Researcher: The target is a 6-phosphogluconate dehydrogenase NADP-binding domain-containing protein from Pseudomonadota: MPRVAFIGLGRMGHGMAGRYLDAGFTVTLWNRSKAKAEDLIARGATWATSPEDAAIDADAVVTMVADDGASRAVWLGPKGAAKTAKAGTIAIECSTVSYDHVREMGRELNARGLIYVDCP

The starting binder is a nanobody, numbered sequentially rather than by an antibody scheme: QVQLVESGGGSVQAGGSLRLSCAASGSISNLNTLAWFRQAPGKGREGVAVIILGIPVGDAVKGRFTISQDNAKNTLYLQMNSLKPEDTAMYYCAASPKILRAKSLYDISGYDYWGQGTQVTVSS

Predicted complex (target, then binder):
């Protein structure tokens, strides 16, 4: 089964991560607060210590975070997913972010060999 | 040339479930983007769910629908749960050999291959 790293467990992100588990994907989670992940971990998800850690061996990295700054931090920050995501990994942006942010992230992540997809 | 054939449509009461199938001629693993679209009476065709390289993208109809594919059977699926009358539509399977990006994911012009559709009718 493909490995999905899921970053950001707000109301919608928690629900979506749960649906990946229901579909039988291997799910690795990161969220700023681990408490929001505890029920998903009990359902078989793995906890990661950072977005960088979550992206190790992932086939897809999904982000659902609050804004442009949070999105940039989890992708390109010091412990960002882009440091470890392999070329060919699908980078799925489901966060509520600006058009300009999506364009900038697309340029940077595609340049690293990731397949950046904006999820409207 | 790839042919896509939908099946599994029908009539169901609100709250019910249906599973749509889309059989592909040839290898489905060569179709990097696969999707379900729907067209309700008097409306345009709209994207419902997308799968890229075997990974579902986004949240289909507020989580009520789930797209999946079985490469061994060359089949794309749409599991539809908690159906509502507003889900009544002709449902279409679509595919592209390309990896489509955000602006093309739910745009009919991004897809090269289309099935003929299967009718789903949800009664109250």

How does it sit?

Modeller: Nothing here has been made or tested; structures and outcomes alike are computed. In the binder's CDR2, Ile52 rests on target Val117, Leu53 on Ile90 and Val57 on Ile92, while Ile55 nestles among Pro2, Phe25, Ala60 and Ile90. Binder Pro56 meets target Tyr20 and Phe25, and Asp59 meets Met16 and Arg19. CDR3 touches target residues between Asn110 and Pro120.

Researcher: Should I expect isoleucine 55 to asparagine, with aspartate 59 to asparagine, to boost binding?

Modeller: No, expect little change, so the working design stays. This candidate sits differently: Asn55 only grazes target Ile92, Val117, Asp118 and Cys119, and Asn59 has no lasting partner. The tie therefore doesn't show that the old side chains are dispensable in the original pose.

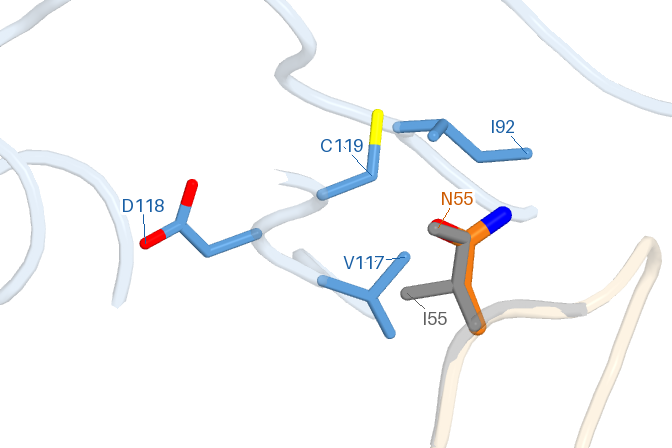
Isoleucine 55 (gray) to asparagine (orange), with the old binder overlaid on the new pose and target Ile92, Val117, Asp118 and Cys119 in blue. These views use one predicted model apiece and draw its polar contacts as dashes; the description keeps to bonds found in a majority of the models.

Researcher: What's the effect of proline 56 to alanine with alanine 102 to arginine?

Modeller: Negative, and strongly so in the prediction. Binder Pro56 lies against target Phe25 and hydrogen-bonds through its backbone to Tyr20, while Ala102 touches target Asp118. The candidate cannot be placed reliably. A loosened loop or a crowding arginine could be responsible.

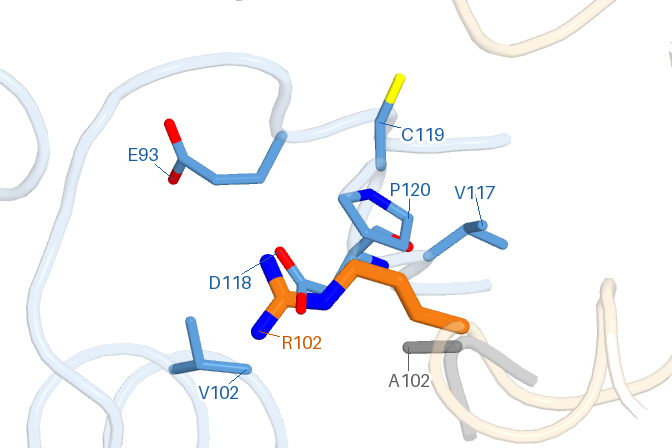
Alanine 102 to arginine, overlaid on the earlier pose near target Val117, Asp118 and Cys119.

Researcher: Suppose aspartate 59 to isoleucine were present. Would this be a poorer binder?

Modeller: Yes, a much poorer one is predicted, with no trustworthy pose. Asp59 leans on Met16 and forms a salt bridge with Arg19, both helical target residues. Isoleucine cannot pair with that positive charge, which probably explains the loss.

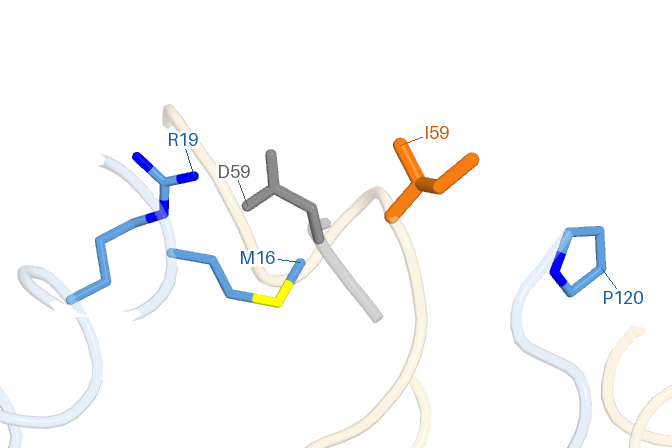
Aspartate 59 to isoleucine, overlaid on the earlier pose near target Met16, Arg19 and Pro120.

Researcher: How would you describe the impact of isoleucine 52 to valine with arginine 101 to threonine?

Modeller: Very negative, the prediction says, and the placement becomes uncertain. Ile52 covers target Val117, and Arg101 hydrogen-bonds to target Asn110. Both replacements are smaller and may fall short of those partners, but their effects can't be separated.

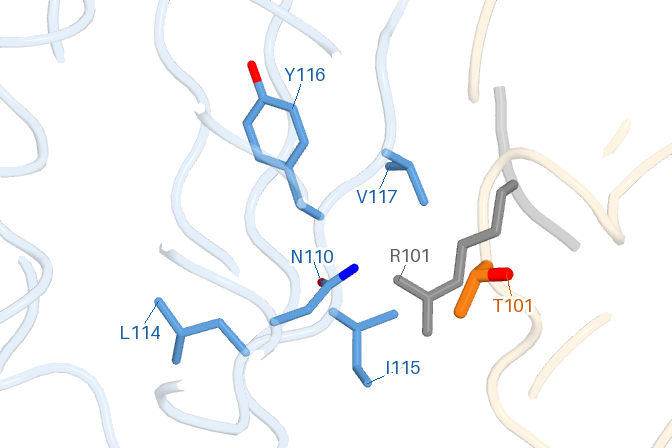
Arginine 101 to threonine, with target Asn110, Leu114 and Ile115.

Researcher: Your verdict on asparagine 32 to leucine with arginine 101 to lysine: help, hindrance or neither?

Modeller: A predicted hindrance, without a dependable pose. Asn32, in CDR1, has no consistent target contact. Lysine keeps Arg101's charge but may not reproduce its hydrogen bond to target Asn110; the leucine could also disturb its own loop.

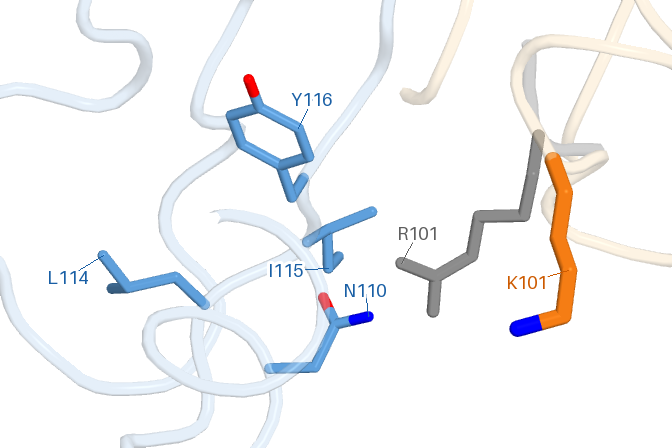
Arginine 101 to lysine, overlaid on the earlier pose near target Asn110 and Ile115.

Researcher: What happens to binding with valine 57 to asparagine?

Modeller: It is expected to fall sharply. Val57 sits against Ile92 on a target strand, and the candidate finds no convincing placement. A polar amide there would probably give up water without gaining a hydrogen-bond partner.

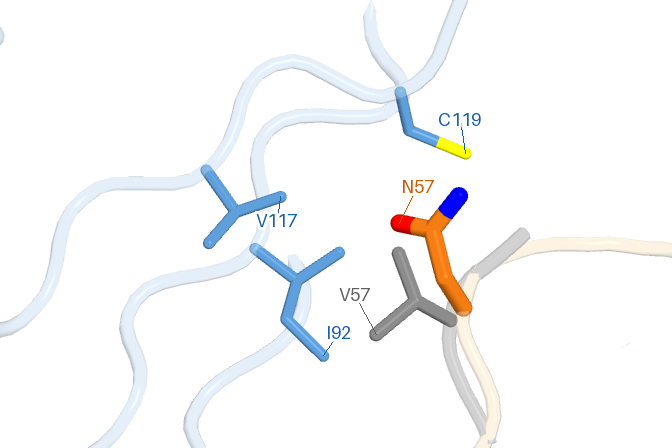
Valine 57 to asparagine, overlaid on the earlier pose near target Ile92, Val117 and Cys119.

Researcher: Should I expect alanine 102 to threonine to boost binding?

Modeller: Yes, a boost is predicted. Threonine keeps alanine's contact with target Asp118 and adds a hydrogen bond to that residue's backbone. A small side chain bearing a hydroxyl seems to suit this spot. This candidate becomes the working design.

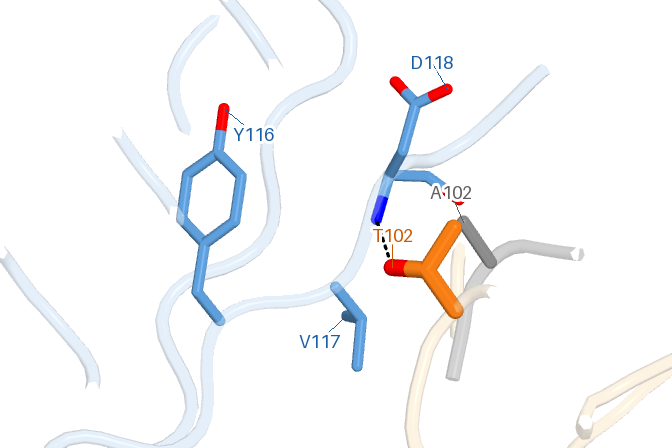
Alanine 102 to threonine, with target Tyr116, Val117 and Asp118.

Researcher: What's the effect of tyrosine 106 to lysine?

Modeller: Positive, as modelled. Tyr106 lies against target Pro120, whereas lysine holds no persistent contact, so the contacts don't explain the gain. Lys106 joins Thr102 in the working design.

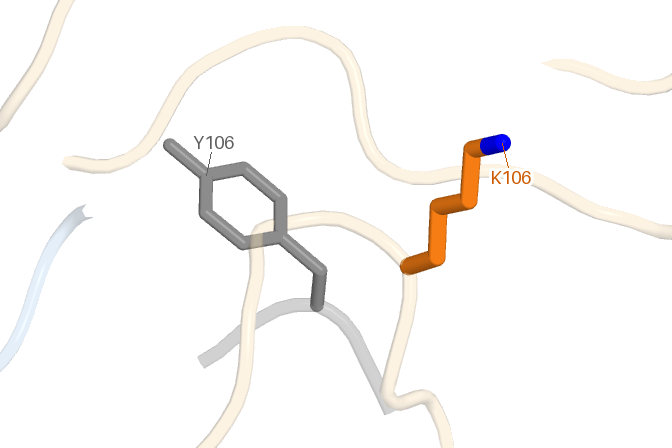
Tyrosine 106 to lysine, with the old binder overlaid on the new pose and no target residue close enough to draw.

Researcher: Suppose isoleucine 55 to valine were present. Would the binder be poorer?

Modeller: Yes, far poorer by prediction, and its pose is unresolved. Ile55 fills the hydrophobic patch of target Pro2, Phe25, Ala60 and Ile90. Valine is just one carbon smaller, suggesting that reach matters here as well as hydrophobicity.

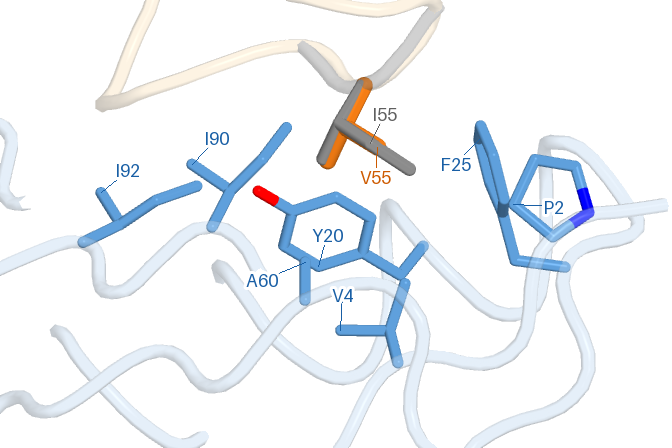
Isoleucine 55 to valine, overlaid on the earlier pose near target Pro2, Phe25, Ala60 and Ile90.

Researcher: How would you describe the impact of leucine 53 to phenylalanine with arginine 101 to tyrosine?

Modeller: Strongly negative, as computed, with no reliable placement. Leu53 touches target Ile90, while Arg101 bonds to target Asn110 and lies along Ile115. Rigid aromatic rings may fit poorly at either site, though neither substitution can be singled out.

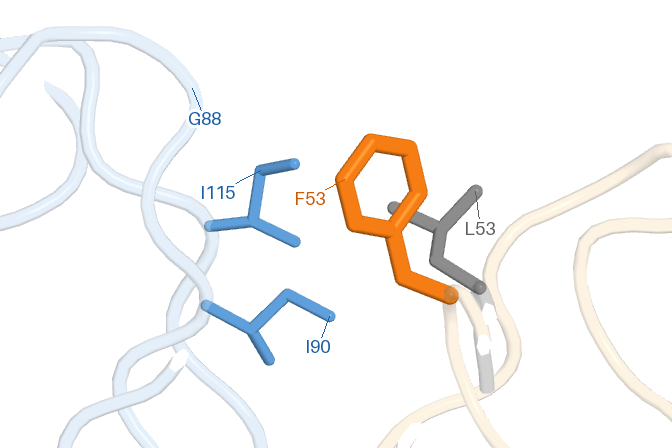
Leucine 53 to phenylalanine, overlaid on the earlier pose near target Gly88, Ile90 and Ile115.

Researcher: Is glycine 54 to leucine a help, a hindrance or neither?

Modeller: Neither, really, in the prediction. Glycine just brushes target Phe25; leucine presses against Met16, Tyr20 and Phe25, but the binder sits differently. The new packing may merely offset what the rearrangement costs. The working design keeps glycine.

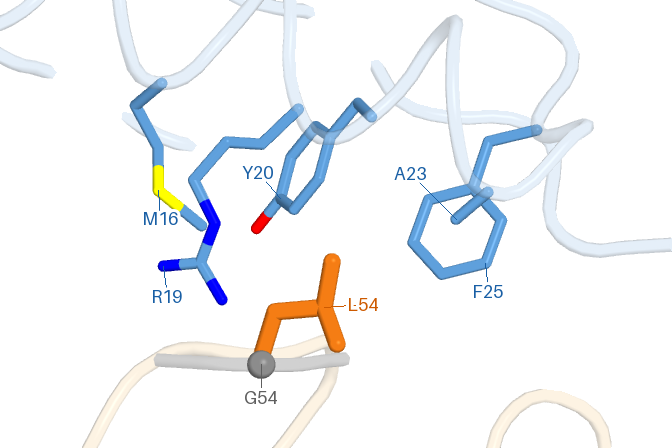
Glycine 54 to leucine, with the old binder overlaid on the new pose near target Met16, Tyr20 and Phe25.

Researcher: What happens with asparagine 30 to serine plus leucine 100 to proline?

Modeller: Predicted binding goes up. Position 30 has no stable target contact before or after, and proline gives up Leu100's faint touch on target Val117. Elsewhere, binder Ile52 gains contact with target Ile90. Proline might stiffen CDR3 favorably, but neither substitution can take the credit alone. Both enter the working design.

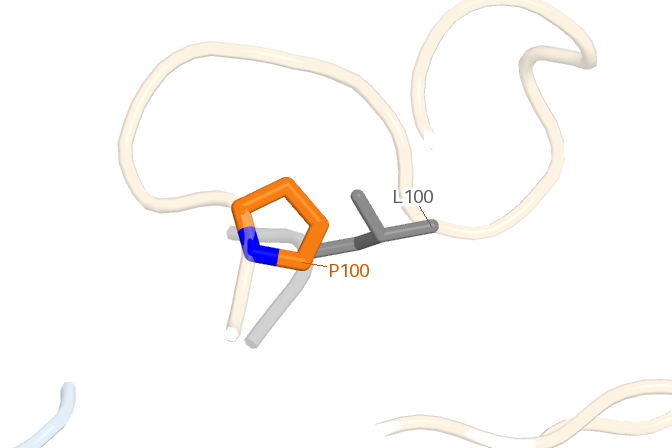
Leucine 100 to proline, with no target residue close enough to draw.

Researcher: Should I expect aspartate 59 to phenylalanine to boost binding?

Modeller: No, expect a steep decline. The contacts with target Met16 and Arg19 vanish, and the ring finds no lasting replacement. The pose shifts and binder Ile55 loses target Ile90, suggesting that the salt bridge helps position CDR2.

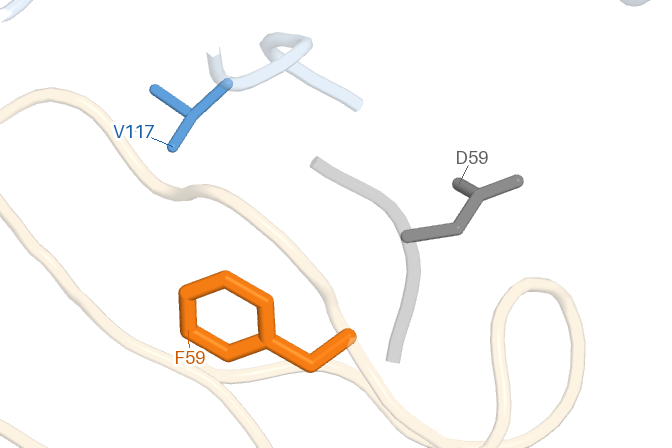
Aspartate 59 to phenylalanine, with the old binder overlaid on the new pose near target Val117.

Researcher: What's the effect of isoleucine 99 to phenylalanine?

Modeller: Negative, by a large predicted margin. Both side chains rest against target Ile115, so the contacts leave this unexplained. Perhaps the flat ring fits that strand less well than a branched chain.

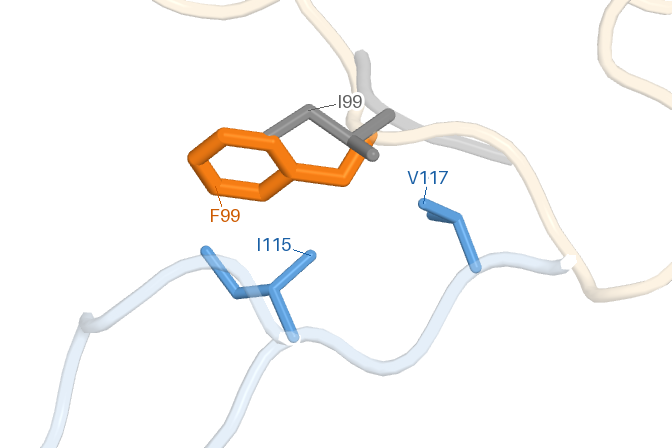
Isoleucine 99 to phenylalanine, with target Ile115 and Val117.

Researcher: Suppose aspartate 59 to tryptophan were present. Would the binder be poorer?

Modeller: Yes, much poorer, as modelled. Tryptophan lies against target Arg19 and Tyr20, but the salt bridge and Met16 contact are gone, and binder Ile55 loses target Phe25. As with isoleucine and phenylalanine, hydrophobic bulk seems unable to replace the charge pair.

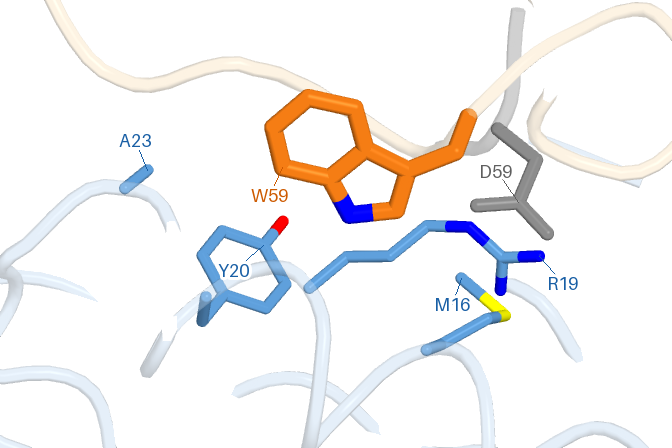
Aspartate 59 to tryptophan, with target Met16, Arg19, Tyr20 and Ala23.

Researcher: Which design comes out best overall?

Modeller: The working design carrying Ser30, Pro100, Thr102 and Lys106. It is predicted to bind far better than the start, with a confidently modelled interface: QVQLVESGGGSVQAGGSLRLSCAASGSISSLNTLAWFRQAPGKGREGVAVIILGIPVGDAVKGRFTISQDNAKNTLYLQMNSLKPEDTAMYYCAASPKIPRTKSLKDISGYDYWGQGTQVTVSS

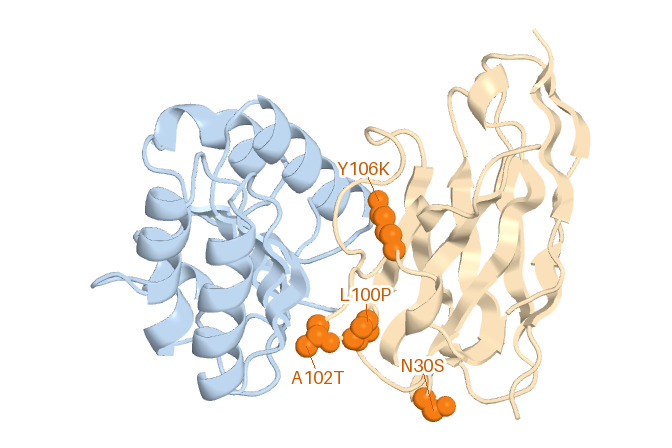
The final complex, with the target pale blue, the binder pale orange and side chains that differ from the start as orange spheres.

Researcher: So what does this target want from a binder?

Modeller: The predictions favor closely fitted aliphatic side chains on its hydrophobic strands: binder Ile52 and Leu53 on target Ile90, Val57 on Ile92, Ile99 on Ile115, and Ile52 and Leu105 on Val117. Binder Ile55 and Pro56 cover the patch around target Phe25.

Around that core they favor polar anchors: binder Asp59 paired with target Arg19, Pro56's backbone bonded to Tyr20, and Arg101 reaching Asn110. The evidence for binder positions 52, 53, 56 and 101 comes only from paired substitutions, and for 105 only from contacts. Threonine at 102 and lysine at 106 are favored too, although neither is a steady contact in the final complex.

The predictions argue against shortening binder residue 55, making 57 polar, putting a ring at 99 or trading the acid at 59 for a hydrophobic group. Extra contact alone, as with leucine at 54, need not improve predicted binding.